Some protein surfaces offer a binder a greasy patch to settle on, and others offer charges to pair with. This one offers both side by side, along with glycines that leave bare backbone exposed. A binder has to cover the aromatic surface without stranding the charges around it.

The target is a DsbC/G N-terminal domain-containing disulfide bond isomerase from Dyella, and the sequence below may be only one domain of it. Every structure here is predicted, and every effect on binding is a computed judgment from how a structure prediction model rated the interface, not a measurement.

Target sequence: MRRRNTMLHALTLFLAFSGAAAAASPTPCDGVDRHLTDSQKAQWAAPIAKQFGVAKVDVLQSFAYGHWRIVYAATHETDEVFLFYAGDPTTSRYVTLWGGAAMEDEEAEIRAWALKDAPGIPERLAACFAWHVSKHRDM
Starting binder sequence: MYDVENVTLEEFVEFFEEFEELKDSLSEEERREYRRQLHKYFRVLHRRLRDKNPEDFAELVRLYKKLIQ

This is the structural model for those sequences.
């Protein structure tokens, strides 16, 4: 095997890694998993409704990072709520929640609240939530 | 205003009843501030009560249902 051939393969690998590493995160939610399937919505609705104390819920959004998940739910009887889980909503109970409006200038305060009231929440997920709820709440 | 971290269900009920009594005479800004404070109390109490006292938890949720609009 000739050393000239290895140099060409090394450049190809370096460019691939550089491409992935060069992307700047445009938001605090970069890397937070927002995927939510119809199966998850169906699976989580009854446990969440029971936990919160309402007849039924619709699961609207999910924000997952590490072992943590924030579920946004319509209760149809209250303001919509963000429920903070340190695990699966079907086998665990939310540790805290957020309901009601958030002001645009409350982002730093809400991030600090999440870190305090949901002990162990990843900083990325707390930052994502605070940014989303205060400035980028797309319902 | 009650200390948020140490608020009791009784204090929450008292504050909620004050809001209900006054809300038609309050400005929009004042109503918004009452609602913001009620949400703060709710978050603390809901976490504290959910798995500990079914009757108090149910009462807390019942009052929170009235806060919508």
């Amino acid at each position: 095997m000739r050393r000239r051939n290895t140099m060409l393969h090394a450049l190809t690998l370096f460019l691939a890694f550089s491409g992935a590493a060069a992307a700047a995160s445009p938001t605090p939610c970069d890397g937070v998993d927002r995927h939510l399937t119809d199966s998850q919505k169906a699976q989580w609705a009854a446990p969440i409704a029971k936990q919160f104390g309402v007849a039924k819920v619709d699961v609207l959004q999910s924000f997952a990072y590490g072992h943590w998940r924030i579920v946004y739910a319509a209760t149809h009887e209250t303001d919509e709520v963000f429920l903070f889980y340190a695990g699966d909503p079907t086998t665990s109970r939310y540790v805290t929640l957020w309901g009601g409006a958030a002001m645009e200038d409350e982002e730093a305060e809400i991030r600090a609240w999440a870190l305090k009231d949901a002990p162990g929440i990843p900083e990325r997920l707390a930052a994502c939530f605070a940014w989303h709820v205060s400035k980028h709440r797309d319902m | 205003m009650y200390d948020v971290e140490n608020v009791t269900l009784e204090e929450f009920v008292e504050f909620f009843e004050e809001f209900e009594e006054l809300k038609d005479s309050l400005s929009e800004e004042e109503r918004r501030e009452y609602r913001r404070q009620l949400h703060k109390y709710f978050r603390v109490l809901h976490r504290r009560l959910r798995d500990k006292n079914p009757e108090d938890f149910a009462e807390l949720v019942r009052l929170y249902k009235k806060l919508i609009q």

On the target, Phe52, Leu97, Trp98 and Trp113 supply much of the greasy surface, with Tyr94 close by. Around them sit acidic Glu77, Asp79, Glu106 and Glu109, basic Arg93 and Lys116, and the backbone of Gly99 and Gly100. The 69-residue binder meets this site mostly through helix 2, with helix 3 and several loops working the edges. Each design edits the best sequence so far, called the parent sequence, and edits carry forward only when predicted binding improves.

A note on I68K, in the loop at the binder's C-terminal end: it is predicted to improve affinity for the target, and it carries forward. Ile68 packs on the target's Thr78. Lys68 still does, and it also packs on Glu77. A positive side chain beside an acidic one is a likely reason for the gain.

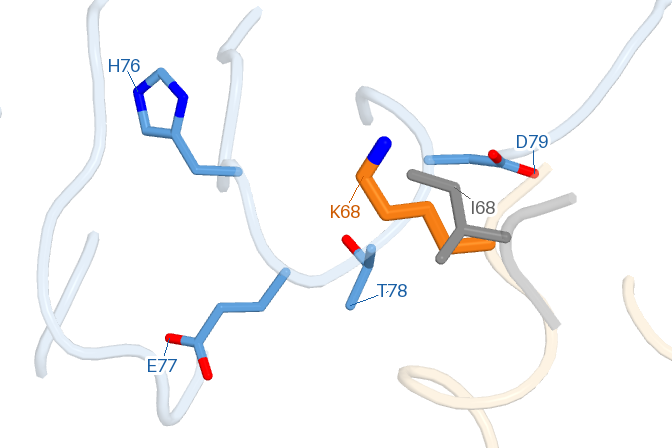
I68K, with the old side chain in gray, the new one in orange and target residues His76, Glu77, Thr78 and Asp79 in blue. Throughout, dashed lines are the polar contacts of just the one model drawn; the description keeps to bonds found in a majority of the models.

R43Y, in helix 2, seems to diminish predicted affinity by a wide margin, so Arg43 stays. Tyr43 keeps Arg43's packing on the target's Leu97, Trp98 and Trp113, and adds a hydrogen bond to the backbone of Gly99. Meanwhile the binder's His39 loses its own hydrogen bond to that backbone, along with its packing on Asp79. That disruption next door is the likelier cost.

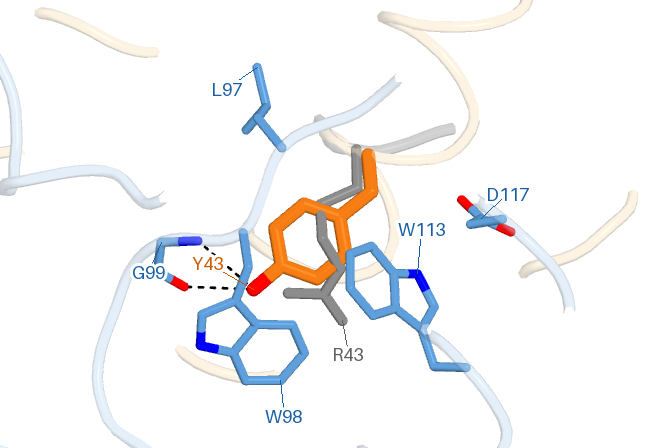
R43Y beside target residues Leu97, Trp98, Gly99, Trp113 and Asp117.

When introduced into this binder, F57L + K68I is predicted to impair binding to the target severely, and the parent sequence stands. Phe57, in helix 3, makes only slight contact with the target's Gln51 and Phe52, while Lys68 packs on Glu77 and Thr78. The variant's placement is too uncertain to read new contacts from. K68I reverses the favorable I68K edit, which probably contributes, but the share owed to F57L can't be separated.

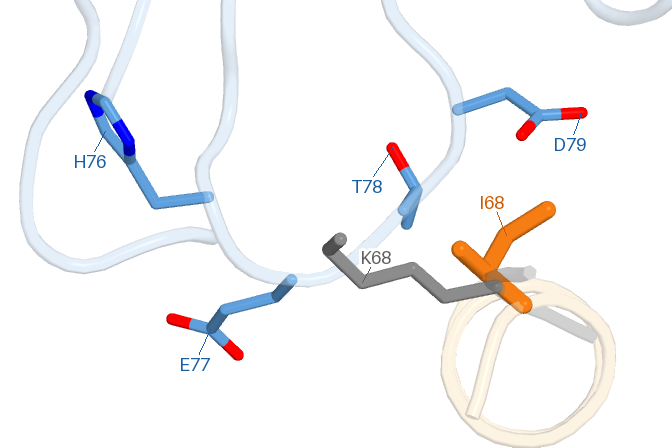
K68I beside target residues His76, Glu77, Thr78 and Asp79.

Scored the F57I variant; verdict inconsequential for predicted binding, and Phe57 stays. Ile57 holds no steady contact with the target, where Phe57 only grazes Gln51 and Phe52. With so little contact to lose, a flat result is unsurprising.

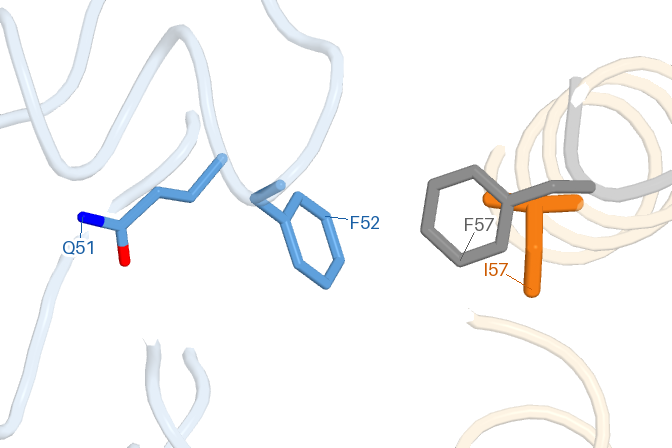
F57I beside target residues Gln51 and Phe52.

With the parent sequence as the baseline, R47A + R50W is predicted to raise affinity for the target, and both edits carry forward. Arg47, in helix 2, forms a salt bridge with the target's Asp117 and a hydrogen bond to its backbone; Ala47 has only a light touch on Val95. In the loop after helix 2, Arg50 hydrogen-bonds to the backbone of Tyr94, whereas Trp50 packs on Gln51 and Arg93. The broad aromatic surface may repay the lost polar contacts, though the edits arrive together and neither can claim the gain.

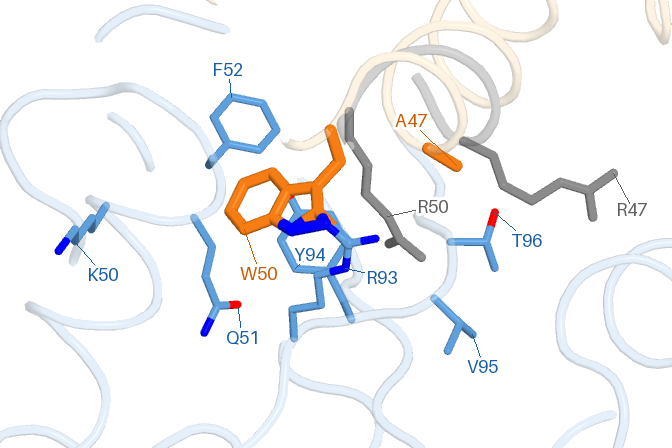
R47A and R50W beside target residues including Gln51, Phe52, Arg93, Tyr94 and Val95.

A note on E5M, in the binder's N-terminal loop: it is predicted to weaken affinity for the target, so Glu5 stays. Glu5 forms a salt bridge with the target's Lys116, and Met5 finds no steady partner. Methionine has no charge to offer a lysine, which probably explains the drop.

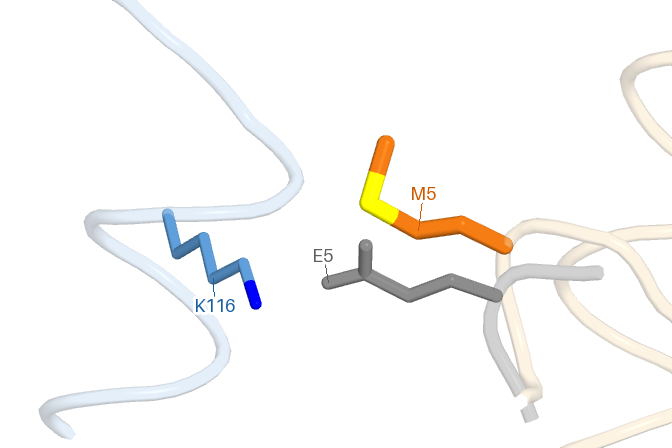
E5M beside target residue Lys116.

W50Y + K68I seems to diminish predicted affinity sharply, and neither edit is kept. Tyr50 packs on the target's Gln51 and Arg93, just as Trp50 does. Ile68 holds on to Thr78 but gives up Glu77. Losing the positive charge beside Glu77 is a likely factor, in line with I68K, but the smaller aromatic at position 50 may matter too.

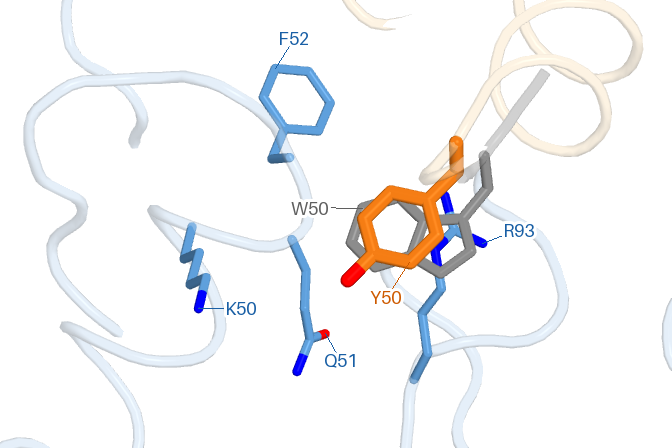
W50Y beside target residues Lys50, Gln51, Phe52 and Arg93.

When introduced into this binder, R36V is predicted to impair binding to the target, and Arg36 remains. This helix 2 residue forms a salt bridge with the target's Glu106. Val36 makes only faint contact with Ala101 and Met103. An uncharged side chain can't pair with Glu106, which is probably part of the cost.

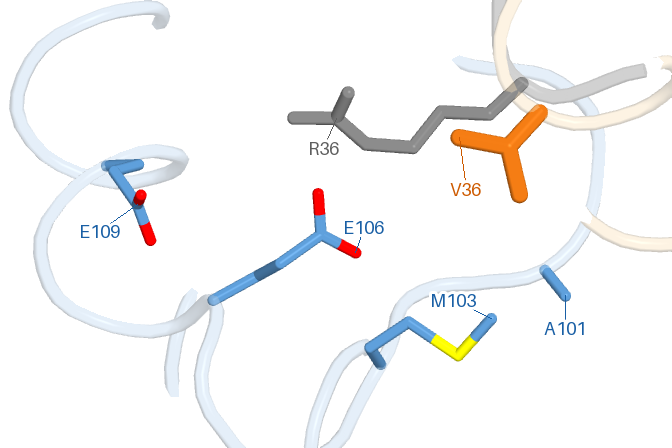
R36V beside target residues Ala101, Met103, Glu106 and Glu109.

Scored the H46M variant; verdict strongly detrimental to predicted binding, and His46 stays. From helix 2, His46 packs on the target's Phe52, Tyr94 and Leu97, and hydrogen-bonds to Tyr94 and to the backbone of Phe52. With Met46, the binder's placement becomes unreliable. Methionine is greasy enough to pack but can't replace histidine's hydrogen bonds, a plausible reason for the fall.

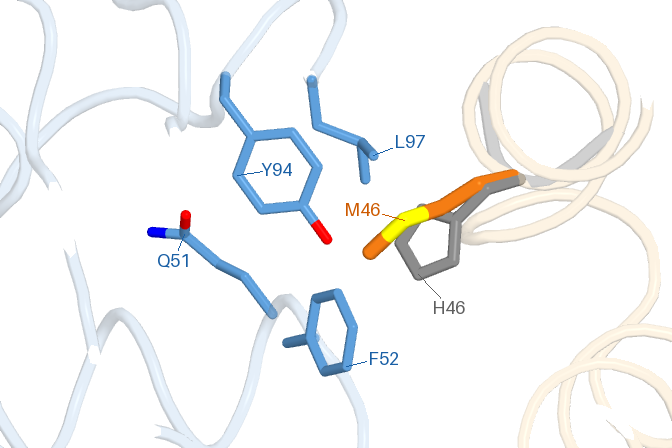
H46M, laid onto the earlier design's pose, beside target residues Gln51, Phe52, Tyr94 and Leu97.

With the parent sequence as the baseline, R36Q + V61A is predicted to lower affinity for the target greatly, and neither edit is kept. Arg36 brings its salt bridge with Glu106, and Val61, in helix 3, lightly touches the target's Phe52 and Gly53. No trustworthy contacts can be read for either replacement. Glutamine is polar but uncharged, so losing the Glu106 pairing may contribute; the part played by V61A is unknown.

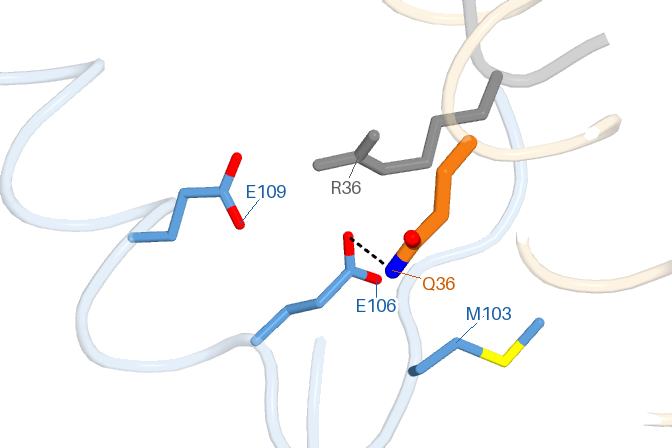
R36Q beside target residues Met103, Glu106 and Glu109.

A note on V61F: it is predicted to leave affinity for the target as is, and it isn't carried forward. Phe61 packs on the target's Phe52 and Val54, more than Val61 manages. Arg36 also gains packing on Met103, His39 a hydrogen bond to the backbone of Gly100, and Lys40 a salt bridge with Glu106. Against that, Phe42 and Tyr64 stop packing on Phe52, and Trp50 leaves Gln51. The gains and losses may simply offset.

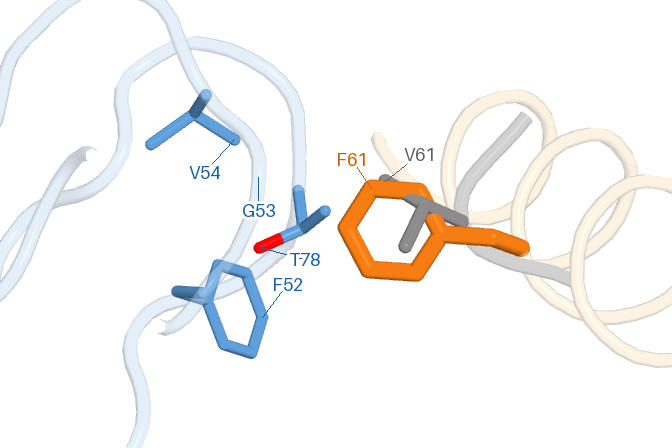
V61F beside target residues Phe52, Gly53, Val54 and Thr78.

F42H + R43E seems to diminish predicted affinity by a wide margin, and both original residues stay. In helix 2, Phe42 packs on the target's Phe52 and Leu97, while Arg43 packs on Leu97, Trp98 and Trp113. The variant has no dependable placement to compare. A more polar side chain at 42 and a reversed charge at 43 are both plausible problems on this greasy patch, and the pair doesn't separate them.

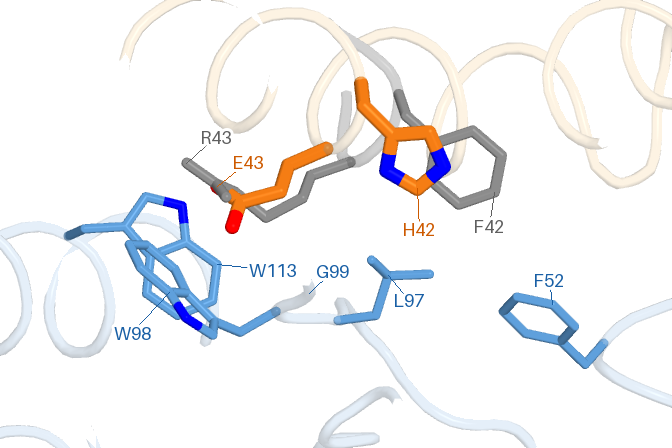
F42H and R43E beside target residues Phe52, Leu97, Trp98, Gly99 and Trp113.

When introduced into this binder, E5D + W50F is predicted to impair binding to the target badly, and the parent sequence stands. Asp5 keeps the negative charge but loses Lys116, perhaps because its side chain is shorter. Phe50 packs on Phe52, Tyr94 and Leu97 instead of Gln51 and Arg93. The whole binder shifts: His39 loses its contacts with Asp79, and Arg36 trades its Glu106 salt bridge for one with Asp105. Which edit drives the shift is unclear.

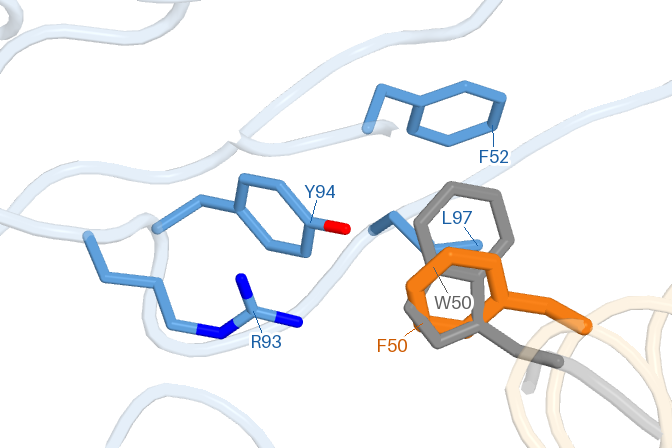
W50F, with the old binder laid onto the new pose, beside target residues Phe52, Arg93, Tyr94 and Leu97.

Scored the H39Y variant; verdict heavily detrimental to predicted binding, and His39 stays. Tyr39, in helix 2, keeps the hydrogen bond to the target's Asp79 and the packing on Gly99 and Gly100. It loses the packing on Asp79 and the hydrogen bond to Gly99's backbone. Those same two His39 contacts vanish with R43Y, so their loss is a likely reason here too.

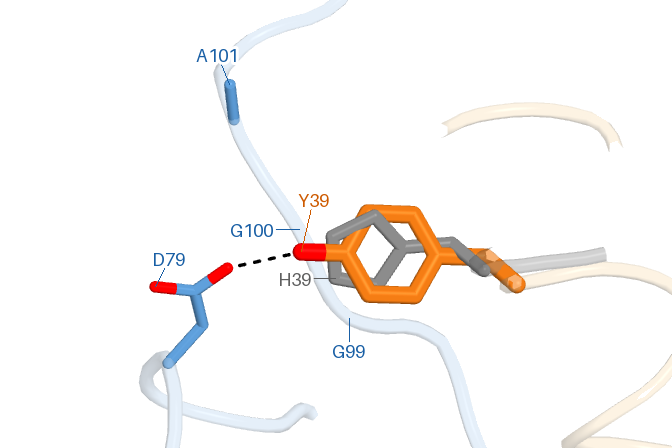
H39Y beside target residues Asp79, Gly99, Gly100 and Ala101.

With the parent sequence as the baseline, R36K is predicted to lower affinity for the target, and Arg36 stays. Lys36 keeps the salt bridge with Glu106, so charge alone doesn't seem to satisfy this position. Elsewhere, Trp50 loses its packing on Gln51, and Gln69 loses its backbone hydrogen bond to Asp79. Those losses may contribute, but the contacts don't fully explain the result.

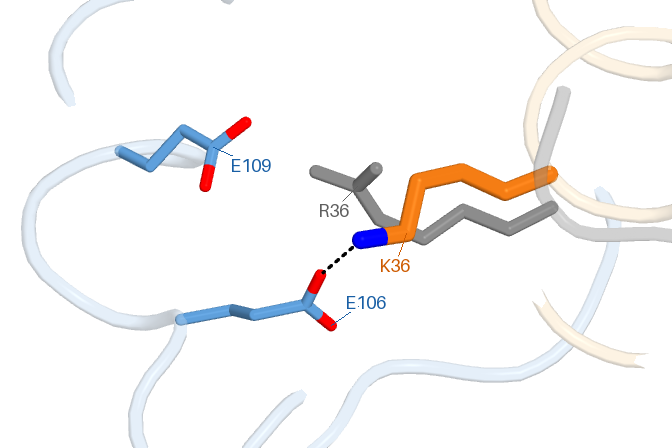
R36K beside target residues Glu106 and Glu109.

A note on Y64F + Q69L: the pair is predicted to weaken affinity for the target, and neither edit is kept. Tyr64, in helix 3, packs on the target's Phe52 and Thr78; Phe64 makes only slight contact with Glu77 and Thr78. In the C-terminal loop, the backbone of residue 69 still hydrogen-bonds to Asp79, now to its backbone. Lys65 gains contacts with Gly53 and Val54, while Lys68 loses Glu77. Thinner contact at 64 is a plausible cause, but Q69L isn't ruled out.

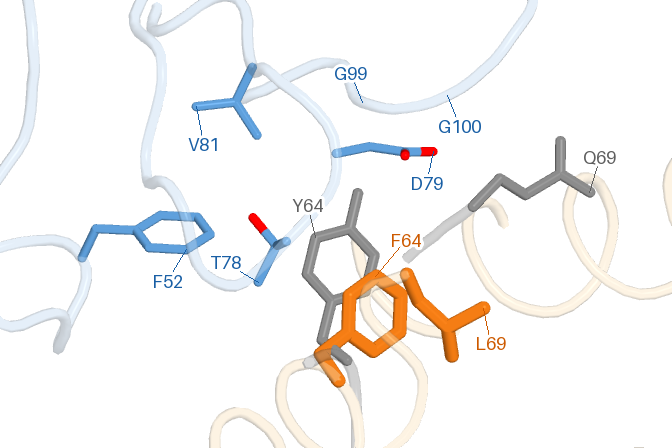
Y64F and Q69L beside target residues including Phe52, Thr78, Asp79 and Gly99.

V61F + Q69N seems to enhance predicted affinity, and both edits carry forward. Phe61 packs on the target's Phe52, Gly53 and Val54, and Asn69 keeps the backbone hydrogen bond to Asp79. Trp50 picks up Tyr94 but drops Gln51, Lys68 adds His76, and Phe42 and Tyr64 let go of Phe52. V61F alone is predicted to be neutral, so the gain depends on Q69N or on the combination. Asn69's unchanged contact doesn't show why.

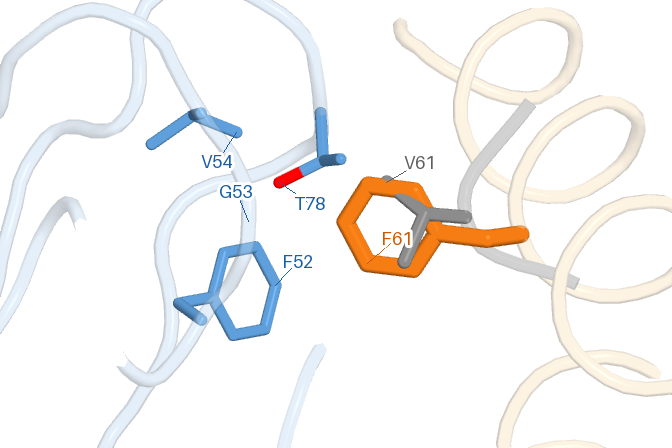
V61F beside target residues Phe52, Gly53, Val54 and Thr78.

When introduced into this binder, D51E is predicted to impair binding to the target severely, and Asp51 stays. Glu51, in the loop after helix 2, keeps the salt bridge with the target's Arg93 and even adds a hydrogen bond to Tyr94. Yet the binder settles into a different pose. The charge is unchanged, so the longer side chain is the likely source of trouble.

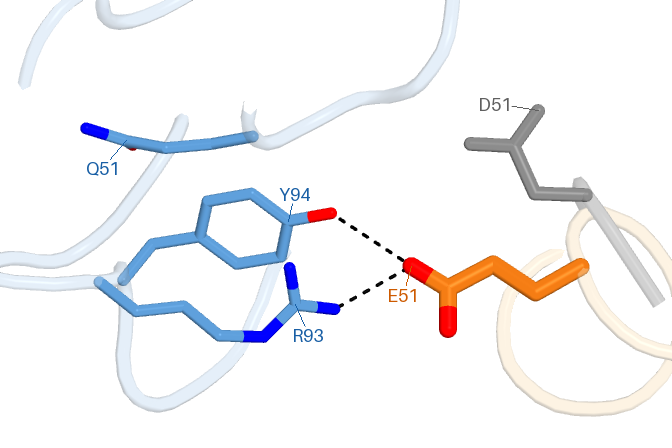
D51E, with the old binder laid onto the new pose, beside target residues Gln51, Arg93 and Tyr94.

Scored the H46M + W50R variant; verdict severely detrimental to predicted binding, and the parent sequence stands. His46 packs on the target's Tyr94 and Leu97 and hydrogen-bonds to Tyr94, while Trp50 packs on Arg93 and Tyr94. Neither replacement has a reliable placement. H46M is already costly alone; an arginine facing Arg93 may add repulsion, but its share can't be isolated.

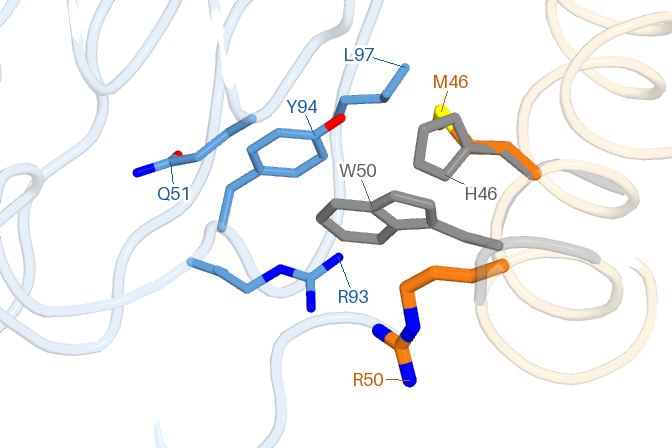
H46M and W50R, laid onto the earlier design's pose, beside target residues Gln51, Arg93, Tyr94 and Leu97.

The best design is therefore the one that combines I68K, R47A, R50W, V61F and Q69N. Its predicted binding is far better than the starting sequence's.

Final binder sequence: MYDVENVTLEEFVEFFEEFEELKDSLSEEERREYRRQLHKYFRVLHARLWDKNPEDFAELFRLYKKLKN

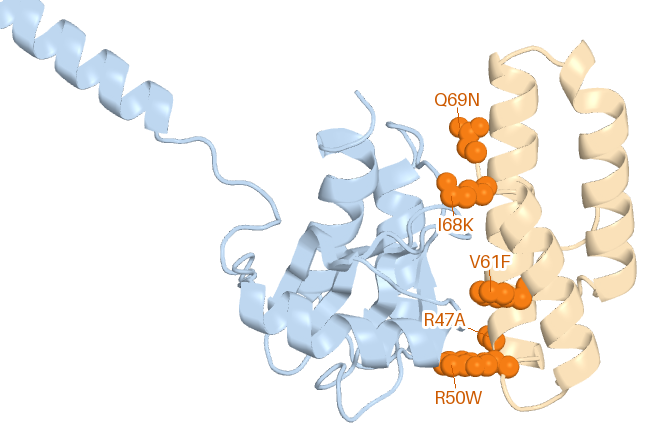
The whole final complex, with the target in pale blue, the binder in pale orange and the side chains that differ from the start as orange spheres.

What does this target want from a binder? The predictions favor a helix 2 that stays largely as it began. Position 39 wants histidine, which reaches both Asp79 and the backbone of Gly99; tyrosine falls short. Position 46 also wants histidine, to pack on Tyr94 and Leu97 while hydrogen-bonding to Tyr94. Position 43 favors arginine over tyrosine, even though tyrosine packs on the same greasy residues. Phe42 suits Leu97, but its replacement is only tried alongside R43E, so its own weight is uncertain.

The charged rim needs matching partners of the right size. Glu5 serves Lys116, and methionine there is predicted to cost affinity. Asp51 suits Arg93, and the longer glutamate is best avoided. Arg36 faces Glu106, where valine and even lysine are predicted to be worse. Lys68 beside Glu77 is favored over isoleucine. Not every salt bridge is essential, though: Arg47 gives up Asp117 in a design that improves overall.

At the edges, a large aromatic at position 50 looks useful against Arg93 and Tyr94, with tryptophan the best supported choice, although every edit there comes with a partner. Phe61 covers Phe52, Gly53 and Val54, but is predicted to help only alongside Asn69. Position 57 tolerates isoleucine and offers little to gain. Above all, avoid judging an edit by its own contacts alone: R43Y and D51E both keep theirs, and both are predicted to bind far worse.